User: How does a binder grip a site where greasy side chains sit among charged ones? The target is a helix-turn-helix transcriptional regulator from Mycobacteriaceae, and the binder is a nanobody.

Target: MKVTRNLEVSEESRRAADLTRTARHLIRDLVAAREAKNLTAAEVAEMVGVHRSVISKFENQTEDPKLSTLLRYAHAVGVDLDFGVRQSNSRTPRRLRPGSSIYSPVGQTTPL

Starting nanobody: EVQLVESGGGLVQAGDSLRLSCTASGRTSDIYLMAWFRQAPGKEREFVSVILRGARIKDYADSVRGRFSISADSAKNTVYLQMNSLKPEDTAVYYCAVGSPDKVAAYRSADGLDHWGQGTQVTVSS

Structure prediction before any mutation:
């Protein structure tokens, strides 16, 4: 009889997932900020100087956007971004890999 | 429930600076944004500034942009409003407010926020 084991997530895999989630939340929050300012996607596209399909793809996260697109979107919406980098939190090792990324998830450090 | 306590208000002269603080306690895990609003006598509460939890998106009312700065300290569950170059028009009761993730699209509206502090008075004399 085969015993089914619970899948355990490595620290590296969790860090990668956290970074991906942080990026998705940034774009989601930028879209919500556009809505909070009563701007349409078409108006943002005009301000950025791109076809509205570029804004649609950015907002729906159908492609990995250029950093420049993200920054121009934020500028058009009229919000400030405050990026920071800090050391990733240590955890009791279950499985450590040399050379793993040590960059902190940007969104994980924001206080509330 | 969430409790918000503002502090740092007072009476100052035009051109002076003040720093407001707002500390959140209680069920803080659902807080995604923290905002400042203000209410002058006889007027509606109006948006001043916000900071979003994720990538630290910050926004300001046009009337305060360049003079006010919002920041946060996660270790203390505290948000700050640094108010520089104060004008008599800045006289108001300043309120801290918070919202969950579903309130991000409405952060500029007083009706869109979940919890409010008691307010702190800022008076700027000419």
């Amino acid at each position: 009889m085969k015993v089914t084991r619970n899948l355990e997530v490595s620290e590296e895999s969790r860090r990668a997932a956290d970074l991906t989630r942080t990026a998705r939340h940034l774009i989601r929050d930028l879209v919500a900020a556009r809505e909070a300012k009563n701007l349409t996607a078409a108006e943002v596209a005009e301000m950025v100087g791109v076809h509205r399909s570029v804004i649609s793809k950015f907002e729906n996260q159908t492609e990995d956007p250029k950093l420049s697109t993200l920054l121009r979107y934020a500028h058009a919406v009229g919000v400030d971004l405050d990026f920071g980098v800090r050391q990733s939190n240590s955890r009791t090792p279950r499985r450590l890999r040399p050379g793993s990324s040590i960059y902190s998830p940007v969104g994980q450090t924001t206080p509330l | 429930e969430v409790q918000l306590v503002e502090s740092g208000g007072g009476l100052v002269q035009a051109g002076d600076s003040l720093r407001l603080s707002c500390t959140a306690s209680g069920r803080t895990s659902d807080i995604y944004l923290m905002a400042w609003f203000r209410q002058a006598p006889g007027k509606e509460r109006e948006f001043v500034s916000v900071i979003l939890r994720g990538a630290r998106i910050k926004d300001y009312a046009d009337s305060v942009r360049g003079r006010f700065s919002i920041s946060a300290d996660s270790a203390k569950n505290t948000v700050y409003l640094q108010m520089n170059s104060l004008k008599p028009e800045d006289t108001a009761v300043y309120y801290c407010a918070v919202g969950s993730p579903d309130k991000v699209a409405a952060y500029r509206s007083a009706d869109g926020l979940d919890h409010w502090g008691q307010g702190t008075q800022v008076t700027v004399s000419s």

Advisor: It has to cover the nonpolar surface while leaving nearby charges a partner or access to water. Here that means a target helix carrying Leu26, Asp29 and Lys37, and a loop running from Gly78 to Phe83. All structures and outcomes here are computed predictions of the interface, not measurements. Numbering is sequential along each chain, without an antibody scheme. Edited residues are always the binder's, and the residues they touch are the target's.

User: Take Leu52 to Gln, Ala55 to Ser and Arg108 to Phe. The originals rest against Asp29, Leu26 and Lys37, respectively. Would this variant improve on the starting design?

Advisor: No, it is a large predicted setback, with no reliable binding arrangement. Removing Arg108 should ease repulsion with the target's Lys37, but making two nonpolar contacts polar may cost more.

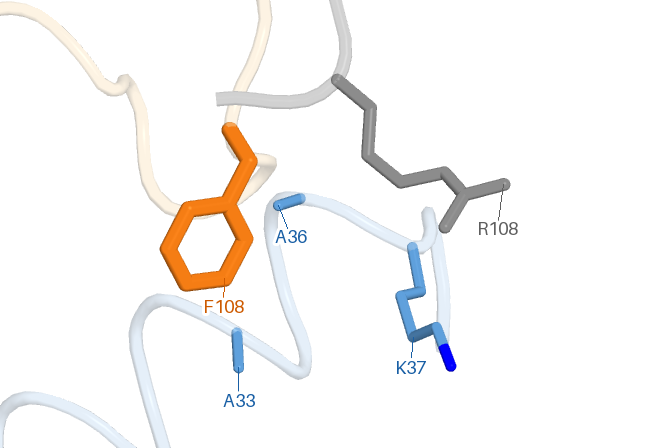
Arg108 to Phe, overlaid on the earlier pose near target Ala36 and Lys37, with the old side chain gray, the new orange and target residues blue. In every panel, a dashed line is a polar contact in that particular model; the description keeps to bonds found in a majority of the models.

User: Leu52 touches Asp29; Ile57 touches Asp29, Leu30, Val79 and Leu81; Tyr107 covers Ala33 and Ala36. Is binding better or worse with Leu52 to Gly, Ile57 to Val and Tyr107 to Ser?

Advisor: Much worse, by prediction, and the binder's placement becomes uncertain. All three side chains shrink, probably leaving gaps.

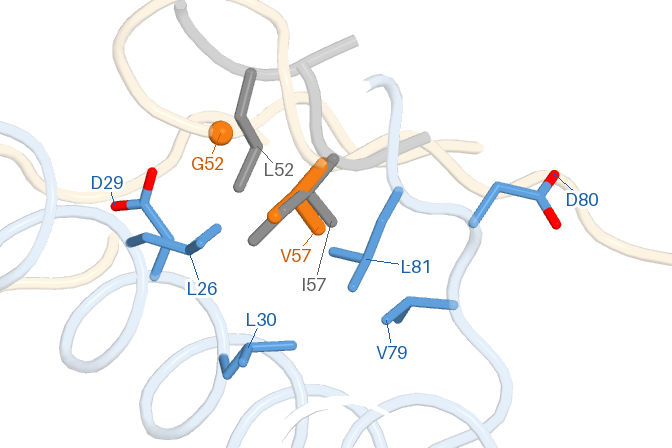
Ile57 to Val and Leu52 to Gly, with target Asp29, Leu30 and Val79.

User: Tyr32 hydrogen-bonds to Asp29, Gly54 grazes it, and Ala55 meets Leu26. With Tyr32 to Ile, Gly54 to Asp and Ala55 to Tyr, do we lose affinity?

Advisor: Yes, predicted affinity falls sharply, and no convincing complex emerges. Isoleucine lacks tyrosine's hydroxyl, and the new aspartate may repel the target's Asp29.

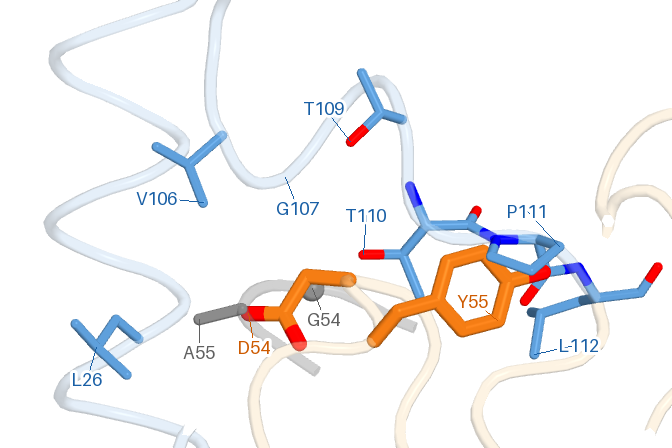
Ala55 to Tyr and Gly54 to Asp, overlaid on the earlier pose near target Leu26 and Pro111.

User: Are Ala55 to Arg, Lys58 to His and Arg108 to Thr likely to strengthen binding? Ala55 touches Leu26, Lys58 pairs with Asp82 and Asp80's backbone, and Arg108 lies against Lys37.

Advisor: No, they are predicted to weaken it. The binder shifts: Arg55 only brushes Asp82, Thr108 hydrogen-bonds to Ala36's backbone, and binder Arg56 trades packing on Asp82 for Leu26. His58 keeps the backbone bond but loses the salt bridge, a plausible cost since histidine is mostly uncharged.

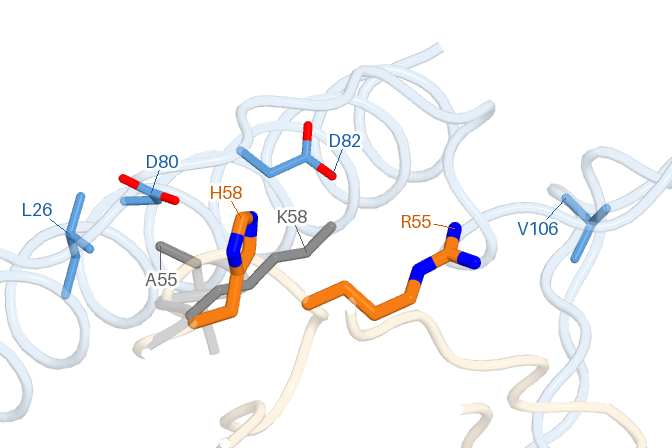
Lys58 to His and Ala55 to Arg, with target Leu26, Asp80 and Asp82.

User: Ile31 has no steady contact, Arg56 meets Asp82 and Pro111, and Asp59 forms a salt bridge with Lys37. Would Ile31 to Ser, Arg56 to Gly and Asp59 to Ser be an improvement?

Advisor: No, the predicted setback is severe, with no trustworthy pose. Serine gives up the charge pair, while glycine may loosen a backbone that hydrogen-bonds to the target's Asp82.

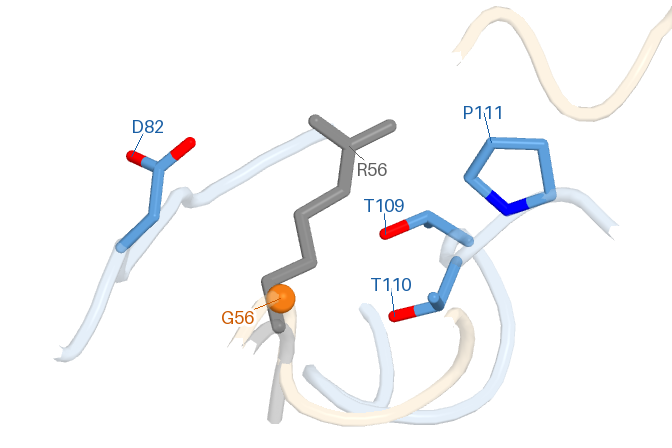
Arg56 to Gly, overlaid on the earlier pose near target Asp82 and Pro111.

User: Tell me how Gly54 to Ile, Ile57 to Tyr and Tyr107 to Leu affect binding. The originals skim Asp29, nestle between helix and loop, and cover Ala33 and Ala36, respectively.

Advisor: Modelled binding is far worse, and the docking is unresolved. A polar-tipped ring may fit poorly among the target's Leu30, Val79 and Leu81, though the other edits could contribute.

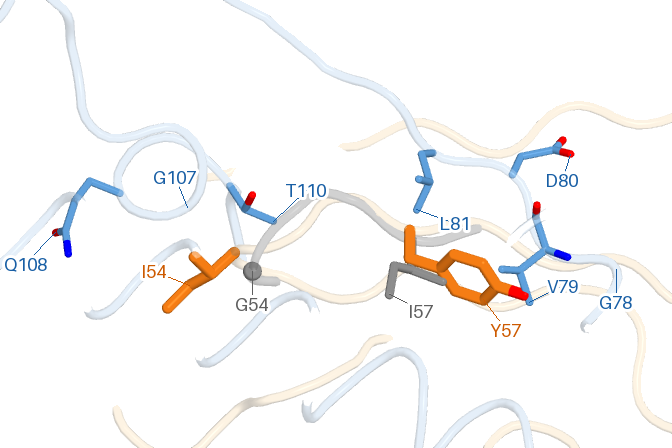
Ile57 to Tyr and Gly54 to Ile, overlaid on the earlier pose near target Val79 and Leu81.

User: Arg53 has no regular partner, Ala55 touches Leu26, and Arg56 lies on Asp82 and Pro111. Do Arg53 to Lys, Ala55 to Gly and Arg56 to Ile cost affinity?

Advisor: No, predicted affinity rises, and this variant becomes the current lead. The pose shifts, and Ile56 packs against Leu81 and Phe83 while keeping the backbone bond to Asp82. Gly55 grazes Asp82, and Lys53 stays out of contact. Hydrophobic burial of Ile56 is a plausible reason, though the edits arrive together.

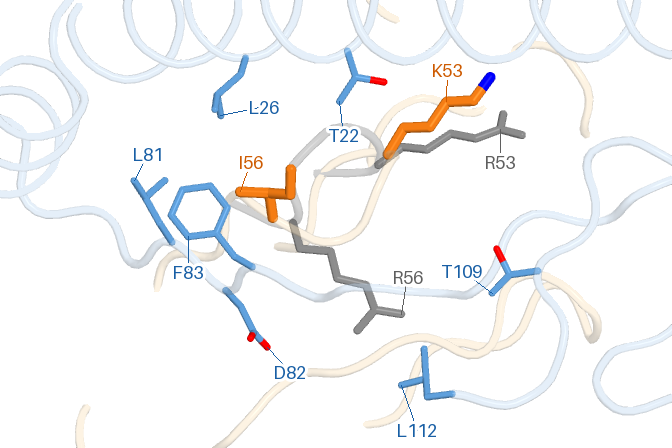
Arg56 to Ile and Arg53 to Lys, with target Leu81, Asp82 and Phe83.

User: Val104 touches Ala32, Tyr107 covers Ala33 and Ala36, and Arg108 meets Lys37. Should Val104 to Thr, Tyr107 to Ser and Arg108 to Tyr strengthen binding?

Advisor: No, they are expected to weaken it greatly, leaving no dependable pose. The target's alanines offer a flat, nonpolar face that small hydroxyl-bearing side chains probably cover poorly.

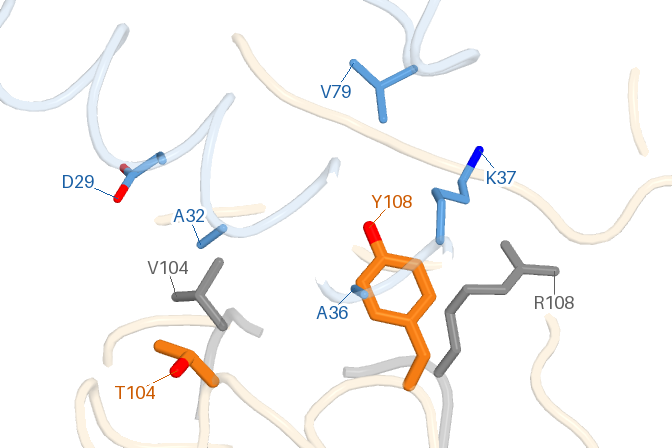
Arg108 to Tyr and Val104 to Thr, overlaid on the earlier pose near target Ala32 and Lys37.

User: Would Lys58 to Asp, Ala105 to Val and Tyr107 to Phe beat the current lead? Lys58 pairs with Asp82, Ala105 touches Ala32 and bonds to Ala36's backbone, and Tyr107 lies over Ala33 and Ala36.

Advisor: No, this is a major predicted setback, with no clear placement. Reversing the charge beside the target's Asp80 and Asp82 probably turns attraction into repulsion.

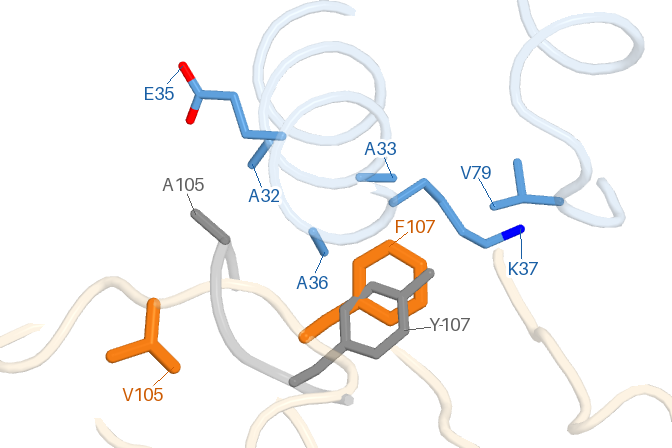
Tyr107 to Phe and Ala105 to Val, overlaid on the earlier pose near target Ala32 and Ala36.

User: Tyr32 now hydrogen-bonds to Arg28 and Asp29, Asp59 pairs with Lys37, and Tyr107 covers its two alanines. Better or worse with Tyr32 to Arg, Asp59 to Asn and Tyr107 to Trp?

Advisor: Far worse in the prediction, which finds no credible complex. Asparagine cannot form the salt bridge, and the new arginine may repel the target's Arg28.

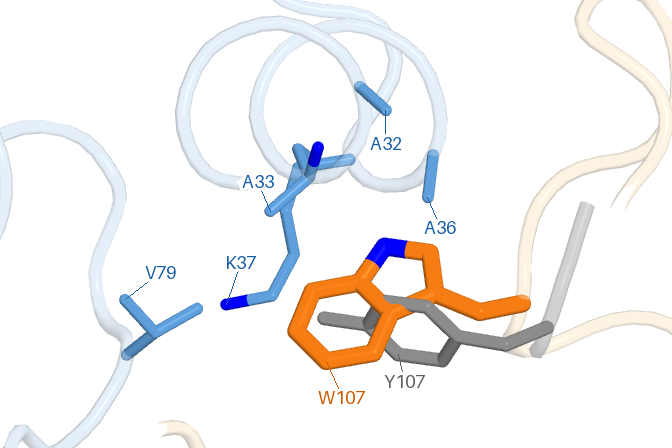
Tyr107 to Trp, overlaid on the earlier pose near target Ala33 and Ala36.

User: Ile56 touches Leu81 and Phe83; Ile57 now touches Leu26, Asp29, Leu30 and Val79; Val104 touches Ala32. Do we lose affinity with Ile56 to Trp, Ile57 to His and Val104 to Tyr?

Advisor: Yes, computed affinity drops steeply, and the pose is in doubt. Three rigid rings may be hard to accommodate where compact, branched side chains fit.

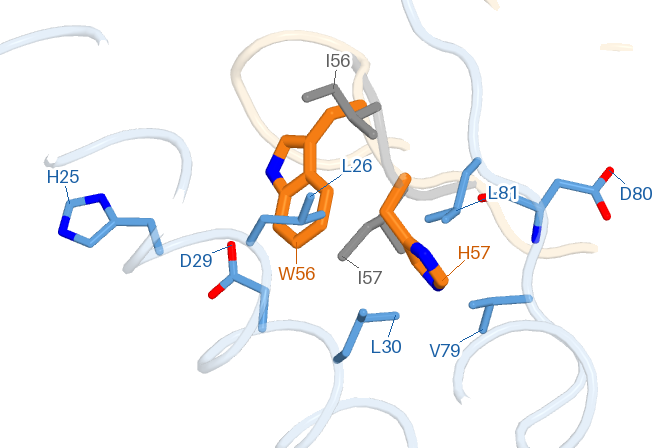
Ile57 to His and Ile56 to Trp, overlaid on the earlier pose near target Leu26, Leu30 and Leu81.

User: Are Ile56 to Glu, Ile57 to Phe and Asp59 to Gln likely to tighten binding? Both isoleucines sit on the hydrophobic patch, and Asp59 meets Lys37 and Val79.

Advisor: No, predicted binding weakens greatly, without a settled arrangement. Glutamate would bring negative charge to greasy surface near the target's Asp82, and glutamine forfeits the salt bridge.

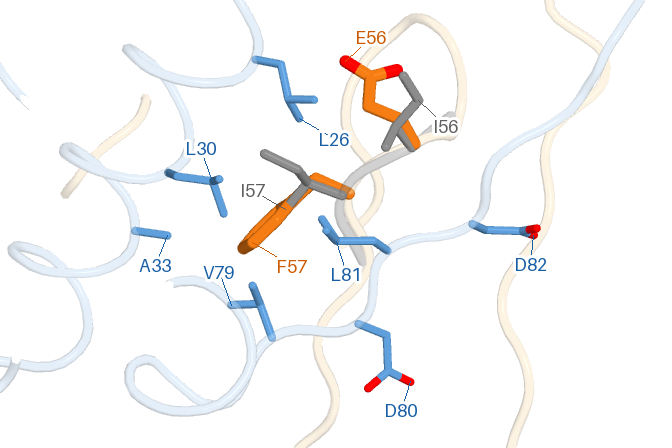
Ile57 to Phe and Ile56 to Glu, overlaid on the earlier pose near target Leu30, Leu81 and Asp82.

User: Would Tyr32 to Phe, Ile56 to Val and Asp59 to Gln improve the current lead? The originals engage Arg28 and Asp29, Leu81 and Phe83, and Lys37, respectively.

Advisor: No, the modelled loss is large, and no pose is convincing. Shapes change little, but a hydroxyl, a nonpolar carbon and a charge all disappear, and those losses may add up.

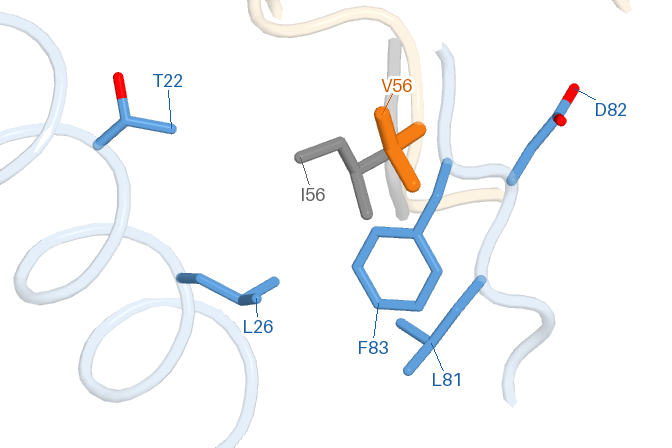
Ile56 to Val, overlaid on the earlier pose near target Leu81 and Phe83.

User: The binder's Ser29, Leu33 and Leu113 make no steady target contact. Is binding better or worse with Ser29 to Asp, Leu33 to Phe and Leu113 to Met?

Advisor: Better, by prediction, so this variant becomes the current lead. The new residues also lack steady contacts, but the pose shifts and binder Arg108 gains packing on Ala36. The contacts don't really explain the gain; an indirect effect on loop shape is possible.

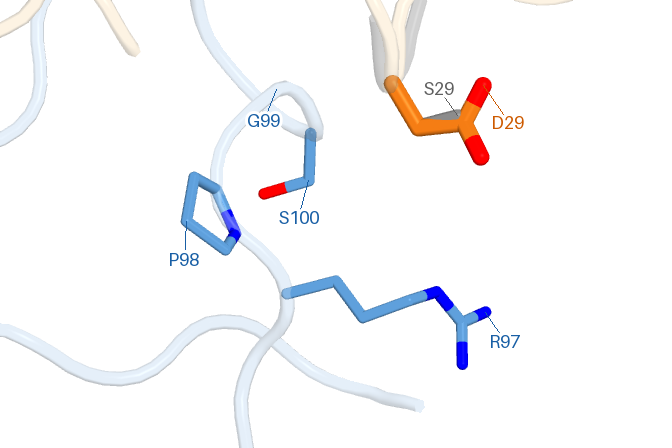
Binder Ser29 to Asp, with the old binder overlaid on the new pose, near target Arg97 and Pro98.

User: Leu52 touches Asp29, Ile57 sits between helix and loop, and Ala105 now meets Ala32, Glu35 and Ala36's backbone. Do Leu52 to Ser, Ile57 to Leu and Ala105 to Leu cost affinity?

Advisor: Yes, predicted affinity falls heavily, with no reliable docking. Serine offers less packing surface, and leucine branches differently from isoleucine, so shape may matter alongside greasiness.

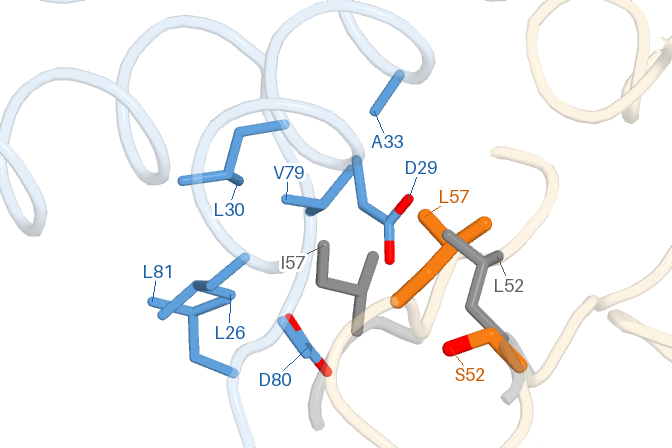
Ile57 to Leu and Leu52 to Ser, overlaid on the earlier pose near target Asp29, Leu30 and Val79.

User: Are Leu52 to Phe, Gly55 to Gln and Ala105 to Leu likely to strengthen binding? Leu52 rests on Asp29, Gly55 skims Asp82, and Ala105 sits against the helix.

Advisor: No, they are predicted to weaken it severely, and the placement is uncertain. Every edit adds bulk, which may disturb the close approach to the target.

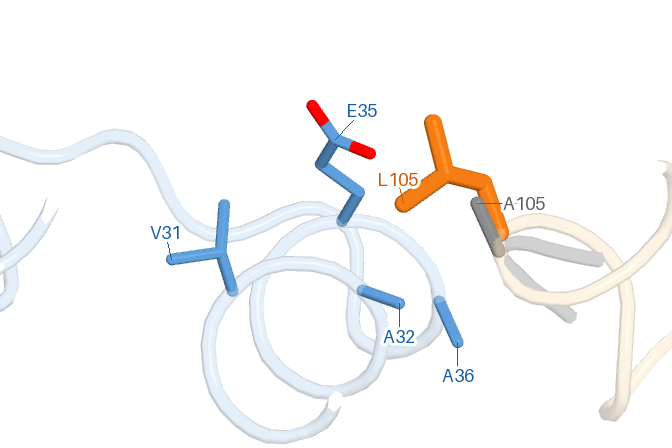
Ala105 to Leu, overlaid on the earlier pose near target Ala32, Glu35 and Ala36.

User: Gly55 grazes Asp82, Val104 touches Ala32, and Ala105 contacts Ala32, Glu35 and Ala36. Would Gly55 to Phe, Val104 to Phe and Ala105 to Trp improve on the current lead?

Advisor: No, it is a large predicted setback. Phe55 only brushes the target's Tyr103, Phe104 adds Asp29, and Trp105 keeps Ala32 and the Ala36 backbone bond but loses Glu35. Meanwhile, binder Ile56 loses Leu81 and Phe83, and binder Arg65 loses its hydrogen bond to Gly78. The rings seem to fit along the helix at the expense of gripping the target's loop.

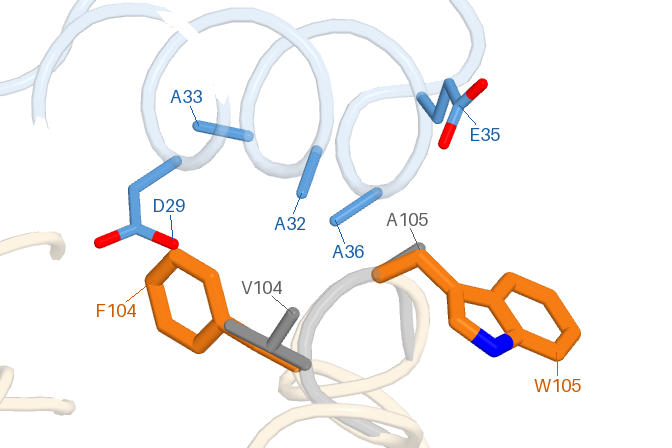
Ala105 to Trp and Val104 to Phe, with target Asp29, Ala32 and Ala36.

User: Which design comes out best overall?

Advisor: The one carrying Ser29 to Asp, Leu33 to Phe, Arg53 to Lys, Ala55 to Gly, Arg56 to Ile and Leu113 to Met. It is predicted to bind far better than the start, with moderate confidence in its interface.

Final nanobody: EVQLVESGGGLVQAGDSLRLSCTASGRTDDIYFMAWFRQAPGKEREFVSVILKGGIIKDYADSVRGRFSISADSAKNTVYLQMNSLKPEDTAVYYCAVGSPDKVAAYRSADGMDHWGQGTQVTVSS

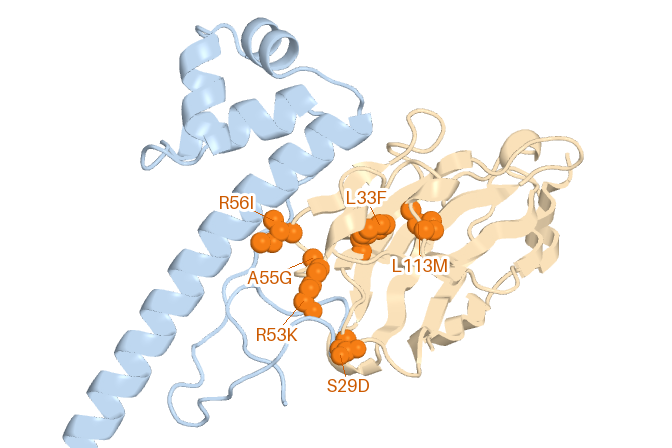
The final complex, with the target pale blue, the binder pale orange and side chains that differ from the start as orange spheres.

User: What does this target want from a binder?

Advisor: Edits come in groups, so individual preferences are inferences. The predictions favor branched hydrophobic side chains at the center: binder Ile56 on target Leu81 and Phe83, and binder Ile57 on Leu26, Leu30 and Val79. Backbone hydrogen bonds from binder positions 56 and 58 hold the target's loop, with a tiny residue favored at 55.

Around that center, they favor matched polar partners: binder Lys58 with Asp82, Asp59 with Lys37, Arg65 with Asp80, and Tyr32 with Arg28 and Asp29. Along the helix, binder Leu52 rests on Asp29, while Val104, Ala105 and Tyr107 cover the target's alanines.

The predictions argue against removing those salt bridges, replacing Ile57, making nonpolar contacts polar, or adding bulk at binder positions 55, 104 and 105.